User: The target is a Wzt C-terminal domain-containing protein from an unclassified Rathayibacter.

Target sequence: MLGAPTLDAPPHLVLDGSAVRLAPARGSVAVITFWMQFHNSGTAALHDLALFCGSFTDGSGVELDYDEAPVTVVGRPERVAPGAGFVAVAHYTIAPLRAPRMLRHSIVLRGRTSDDRPFTDVAALEVHVDPRRTPEVRFRPPMAGSDTLRWR

Starting minibinder: MTKEEKEELIKRGKKTLKKFDNLMKEIKKAGIDIDDWVYLKYLVKYANYFREKLEEFEKTDDPEEYKEALVDFLQLVSVGKKFVKGLKQ

Computed backbone of the complex, before any changes:
């Protein structure tokens, strides 16, 4: 039996750290917030960054119903030099959590390298959320990196 | 695990494979060459790996490796839809 396929290329943006906060429920909703720290691990500057929620599931592969919130880039860099970083913030409105849960969250990062090549990266993390405790975050291995071969 | 739980996990896997198949149809219709994109090549390889894990799970009751593959594959297909949408701009 062979293991999972390996990535062909490393990601351009590496997730270095994350914090997660579950706000107390208000009526029929709760808000979960992710702070995600990235850095440019490559040798080329990155620009035109866009970040999206890729998916949000539990540990059994059930996708969660939630309002997709925009991902906000704190400090809004126009350009991320090699080795430089930034913080992305995502908010999700969900049904109140009544019991501890494990959640998988992925975020899609798109942008361009300094030679105007498009890229797409996926970062993933696992969050153990207990409504009575500070959430615990575990990073997942990068799910995919990308480059463009002959697209331009 | 119960019979019902196993059947539900299999159903989710088959649903995800259907989403993958639909994405492959969209790629073909859009004239996108999978071999030009590292991500799309990886997604196809992972789909083959996932089919093997689904088949193995159908014959066993050990869900842990299968659930891991299922969550990852679902996320890869979901990201794949957004990736392809971006290519069609």
């Amino acid at each position: 039996m062979l293991g999972a396929p390996t990535l062909d290329a490393p990601p351009h943006l590496v997730l270095d750290g994350s914090a997660v906060r579950l706000a107390p429920a208000r009526g029929s909703v709760a808000v979960i917030t992710f702070w995600m720290q990235f850095h440019n691990s490559g040798t080329a500057a990155l620009h035109d960054l866009a970040l999206f929620c890729g998916s949000f599931t539990d540990g059994s592969g059930v996708e969660l119903d939630y309002d997709e919130a925009p991902v906000t880039v704190v400090g809004r860099p126009e350009r991320v030099a090699p080795g430089a970083g930034f913080v992305a913030v995502a908010h999700y409105t969900i049904a109140p959590l009544r019991a501890p849960r494990m959640l998988r969250h992925s975020i899609v990062l798109r942008g361009r390298t300094s030679d105007d090549r498009p890229f797409t990266d996926v970062a993933a993390l696992e969050v153990h959320v207990d409504p009575r405790r500070t959430p615990e975050v575990r990073f997942r291995p990068p799910m995919a990196g990308s480059d463009t071969l002959r697209w331009r | 695990m119960t019979k019902e739980e196993k059947e539900e996990l299999i159903k989710r896997g088959k649903k995800t494979l259907k989403k993958f198949d639909n994405l492959m149809k969209e790629i073909k219709k859009a004239g996108i060459d999978i071999d030009d994109w590292v991500y799309l090549k990886y997604l196809v390889k992972y789909a083959n790996y996932f089919r093997e894990k689904l088949e193995e799970f159908e014959k066993t009751d050990d869900p842990e490796e299968y659930k891991e593959a299922l969550v990852d594959f679902l996320q890869l297909v979901s990201v794949g839809k957004k990736f392809v949408k971006g290519l069609k701009q």

How does this design sit on the target?

Expert: The 89-residue helical binder has no reliably predicted placement. All structures and binding outcomes here come from computation, not measurement. Each design is compared with the template, the best design so far.

User: What does E56Y, in the binder's helix 2, do?

Expert: The modelled interaction stays about the same, and the template stands. An aromatic ring replaces an acid, but neither version docks clearly enough to assign contacts.

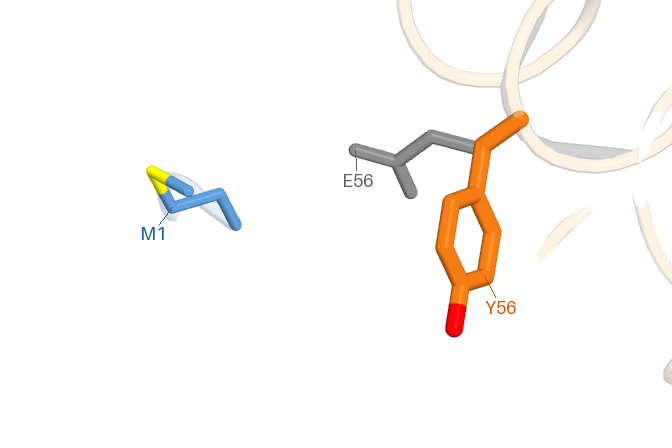
E56Y is shown with target M1, with the old side chain gray, the new one orange and the target residue blue. Dashes in these pictures mark polar contacts in a single prediction; the text follows the consensus of the predictions, so the two can differ.

User: And E68A with Q75R, both in helix 3?

Expert: The calculation disfavors this design. The mutations make the helix more positive, but without a dependable placement, contacts cannot explain the result.

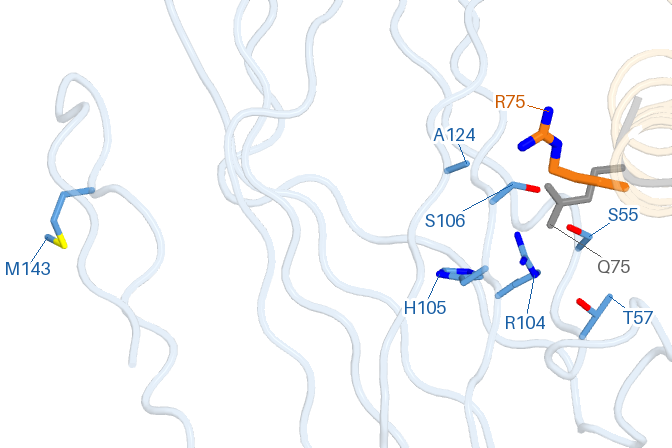
Q75R is shown with target S55, T57, R104, H105 and S106.

User: What about R12L in helix 1 with L74E in helix 3?

Expert: This is expected to be a weaker binder. One site loses a positive charge and the other gains a negative one. Docking remains uncertain, and neither mutation can be singled out.

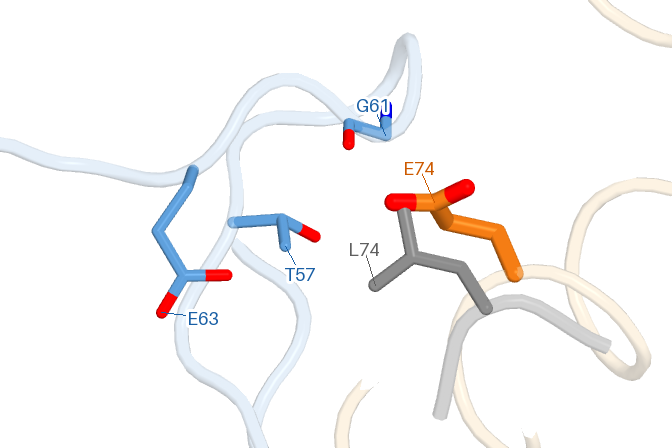
L74E appears with target T57, G61 and E63.

User: How does L76V in helix 3 fare?

Expert: The calculation has no real preference, so leucine stays. Shortening this hydrophobic side chain leaves the binder's position unresolved.

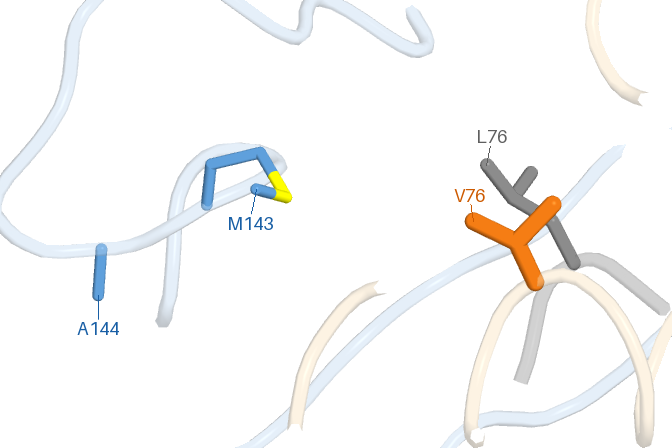
L76V is drawn with target M143 and A144.

User: What happens with L74I?

Expert: The modelled interaction gets stronger, and this becomes the template. The binder now takes a defined position, with I74 against target G61 and E63. Isoleucine branches closer to the backbone than leucine, which may fit this target loop better.

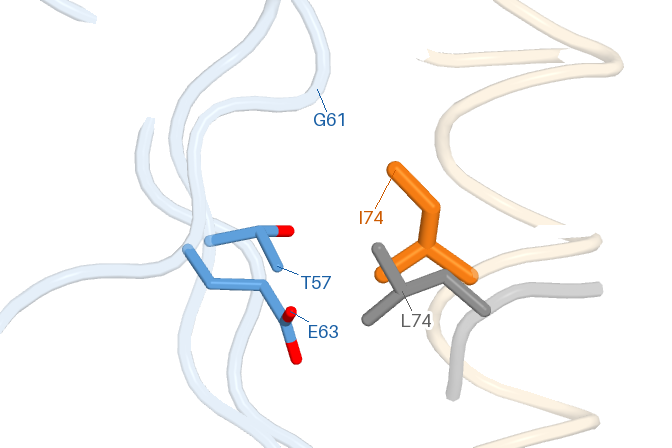
L74I is shown with target T57, G61 and E63.

User: And L76M on that template?

Expert: Predicted binding is essentially unchanged, so the mutation is not kept. Both side chains rest against target M143, suggesting either hydrophobic shape serves. Binder L70 gains contact with target G61, and binder K82 forms a salt bridge with target E68, without evident benefit.

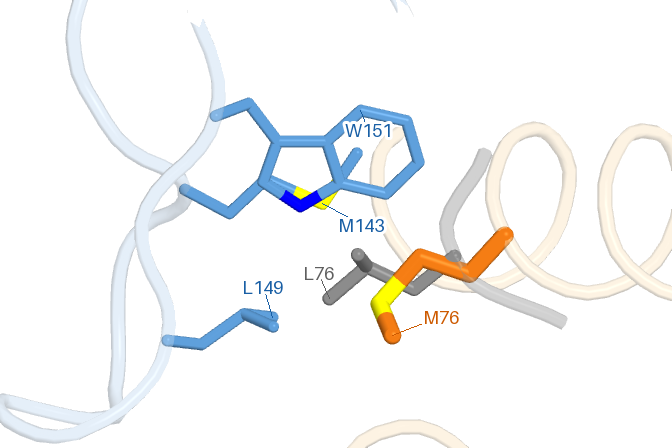
L76M appears with target M143, L149 and W151.

User: What about V38P in helix 2 with K67I in helix 3?

Expert: The calculation heavily disfavors the pair. In the template, V38 grazes target L7, and K67 grazes target G59 and S60. With the mutations, the binder has no reliable placement. Proline lacks a backbone NH and may disturb the local structure, though K67I could also be responsible.

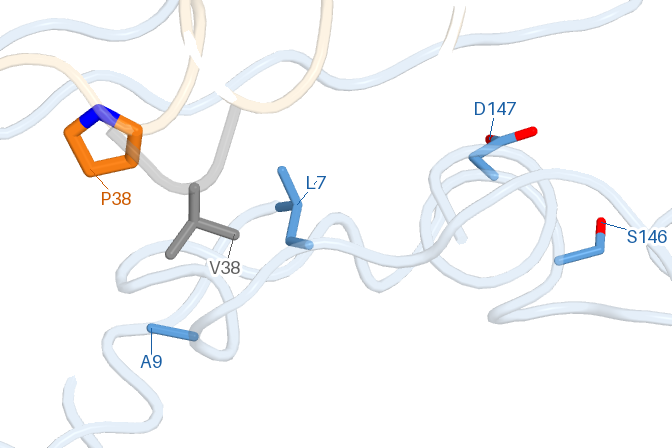
V38P is drawn with target L7, A9, S146 and D147.

User: What does V38S do alone?

Expert: It is expected to be a much stronger binder and becomes the template, retaining I74. Where valine only brushed target L7, serine hydrogen-bonds to target T120. Binder Y39 gains a backbone hydrogen bond to T120 too, while binder W37 and Y42 gain packing against target R110 and M143, respectively. A small polar residue plausibly lets this region settle against the target strand.

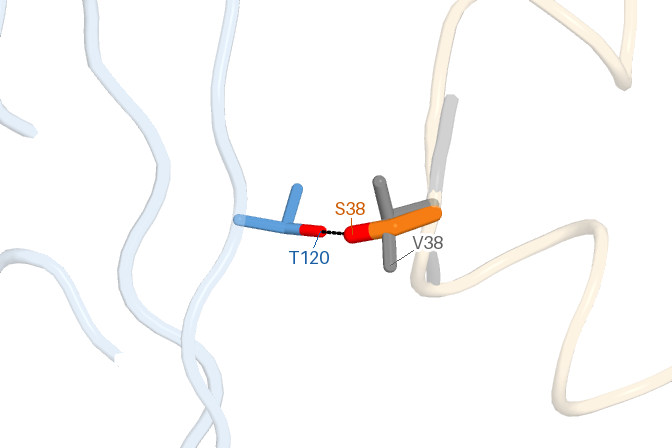
V38S is shown with target T120, with the old binder laid onto the new pose.

User: How about D36I in the loop before helix 2, with V79F in helix 3?

Expert: The modelled interaction gets far weaker. Binder D36 was only skimming target P118, whereas V79 nestled among target F52, G54, S106 and V108. Docking now becomes uncertain. Phenylalanine may be too bulky for that site, although its effect is not separated from that of D36I.

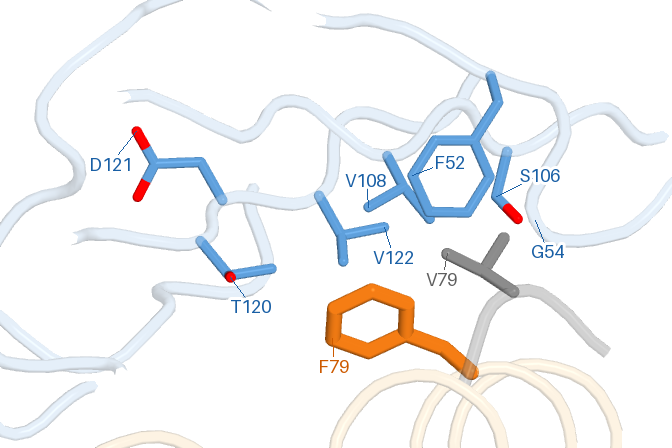
V79F appears with target F52, G54, S106 and V108.

User: And D36F with Y42L in helix 2?

Expert: This design is disfavored by the calculation. L42 keeps tyrosine's packing against target P5, T6 and L7, but loses its contact with M143 and its hydrogen bond to the P5 backbone. F36 hardly reaches target R110. Binder D35 picks up target R110 and P118 as binder W37 loses them, and the bond from S38 to target T120 disappears. Either mutation could account for the decline.

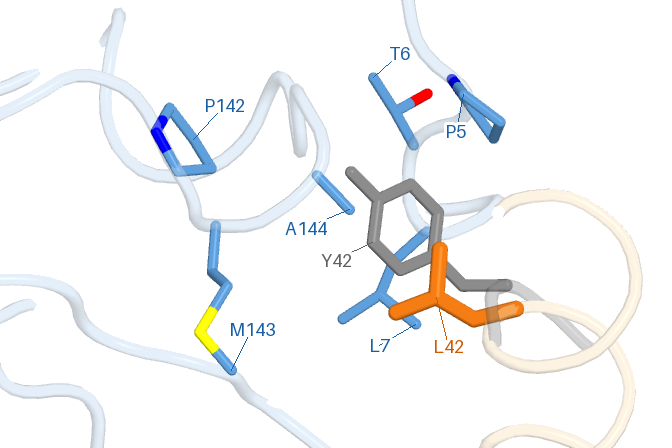
Y42L is drawn with target P5, T6, L7 and M143.

User: What about K67R with F83T, both in helix 3?

Expert: A much weaker binder is expected. F83 lay against target F52, V108, R110 and T120, while K67 made only glancing contact, and the new design has no settled position. Since K67R preserves the charge, losing the aromatic ring seems the likelier cause, though it is not tested alone.

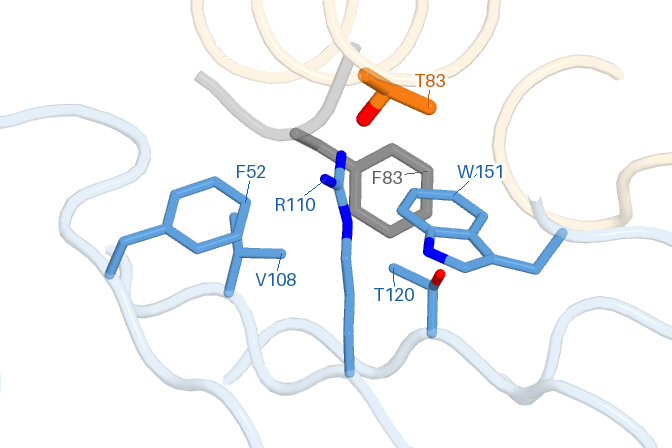
F83T is shown with target F52, V108, R110 and T120.

User: What comes of W37D in the loop with Y39F in helix 2?

Expert: The calculation favors this design, making it the template. W37 spread over target R110, P118, F119 and T120; D37 instead forms a salt bridge with R110 and a hydrogen bond to T120. F39 keeps the ring's packing against target V108, T120 and V122, but loses the backbone hydrogen bond. Binder S38 now bonds to the T120 backbone, and binder S78 to target S55. The polar pairings may help, but neither mutation earns credit alone.

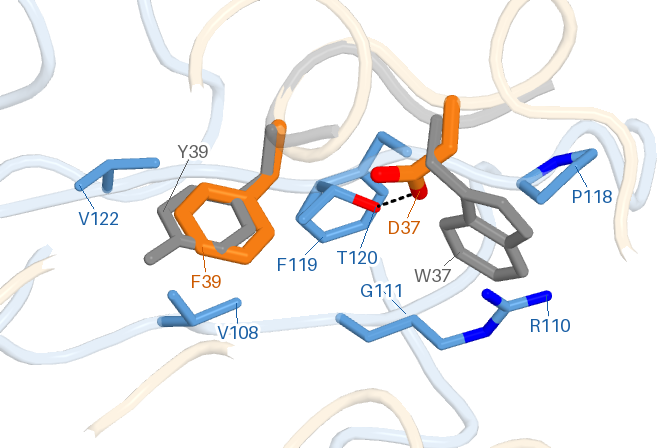
W37D and Y39F appear with target V108, R110, P118, T120 and V122.

User: How does R12E in helix 1 fare?

Expert: The modelled interaction weakens. R12 donated a hydrogen bond to the backbone of target S60, which glutamate's side chain cannot do, and E12 finds no lasting partner. Binder K67 and I74 also lose contact with target S60 and T57, respectively, suggesting that arginine helps hold this target loop.

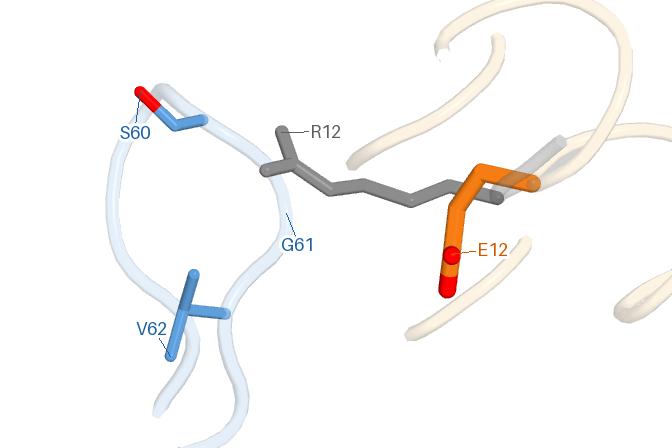
R12E is drawn with target S60, G61 and V62.

User: And D36E with K67A?

Expert: This is expected to be a weaker binder. Neither acid at position 36 holds a target contact. K67 leans on target S60 in this template, whereas A67 just brushes G59. That lost packing may matter, though an indirect effect of D36E remains possible.

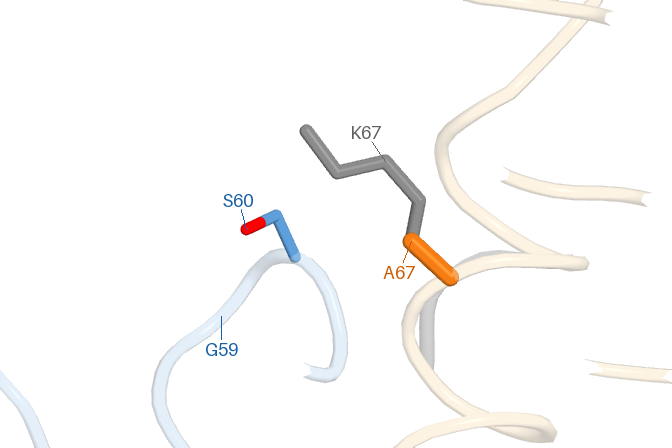
K67A is shown with target G59 and S60.

User: What does F39D do?

Expert: The modelled interaction gets much weaker. The ring covered target V108, T120 and V122, while aspartate scarcely reaches T120 and R150. Binder D37 and S38 lose their hydrogen bonds to T120, and Y42 slips off target T6. A short, charged side chain probably suits this valine-rich surface poorly.

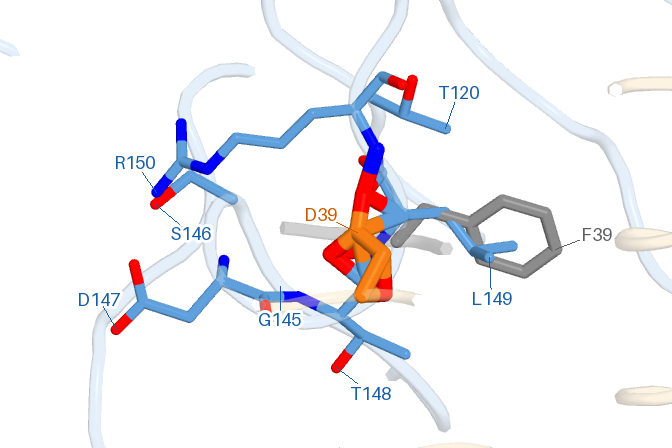
F39D appears with target T120 and R150.

User: What about I74T with Q75S in helix 3?

Expert: The pair is favored by the calculation and is carried forward. T74 retains contact with target T57 and E63 but gives up G61. Q75 hydrogen-bonded to target T57 and the backbones of S55, R104 and S106; S75 bonds to both the side chain and backbone of S106, still touching R104. Binder R12, L70 and V71 gain packing against target V62, G61 and D58, respectively, while K67 leaves target S60. Smaller side chains may let the helix sit closer, but their separate contributions are unknown.

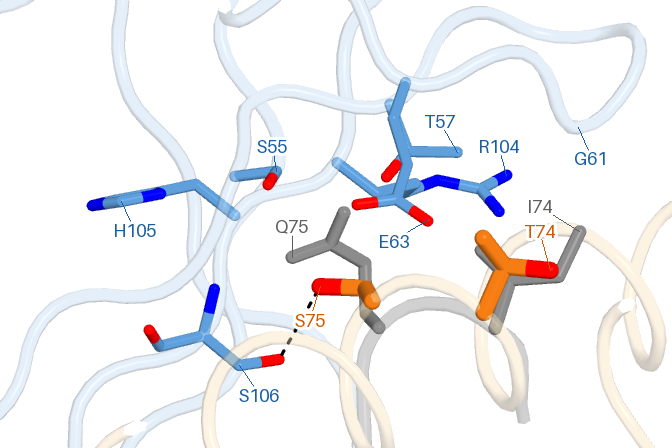
I74T and Q75S are drawn with target T57, G61, E63, R104 and S106.

User: Which design is best overall, and what does this target want?

Expert: That last design, carrying W37D, V38S, Y39F, L74T and Q75S, is expected to be a far stronger binder than the start, and its interface is confidently predicted.

Final sequence: MTKEEKEELIKRGKKTLKKFDNLMKEIKKAGIDIDDDSFLKYLVKYANYFREKLEEFEKTDDPEEYKEALVDFTSLVSVGKKFVKGLKQ

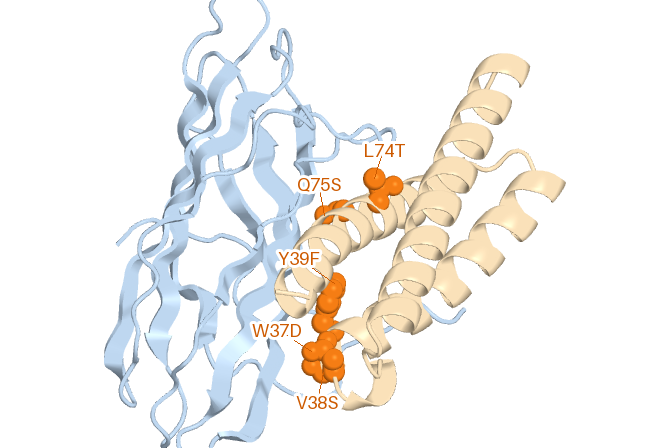
The final complex has the target pale blue, the binder pale orange and side chains that differ from the start as orange spheres.

The predictions favor hydrophobic cover for the target strands around F52, V108 and V122, supplied by aromatic rings at binder positions 39 and 83 and a compact valine at 79. Beside these, they favor small polar residues: binder D37 and S38 bonding to target T120, and S75 to target S106. A side chain branched near the backbone, isoleucine or threonine, appears to suit position 74.

Around the edges, binder R12 holds the backbone of target S60, and Y42 lies along target P5 to L7. The final model also has salt bridges from binder K19 to target E63, and from binder E68 and D72 to target R104 and R140, though none is tested alone.

The predictions argue against acids at binder positions 12 and 39. Less certainly, because these mutations come paired with others, they also disfavor proline at 38, extra bulk at 79, and removing the rings at 42 or 83.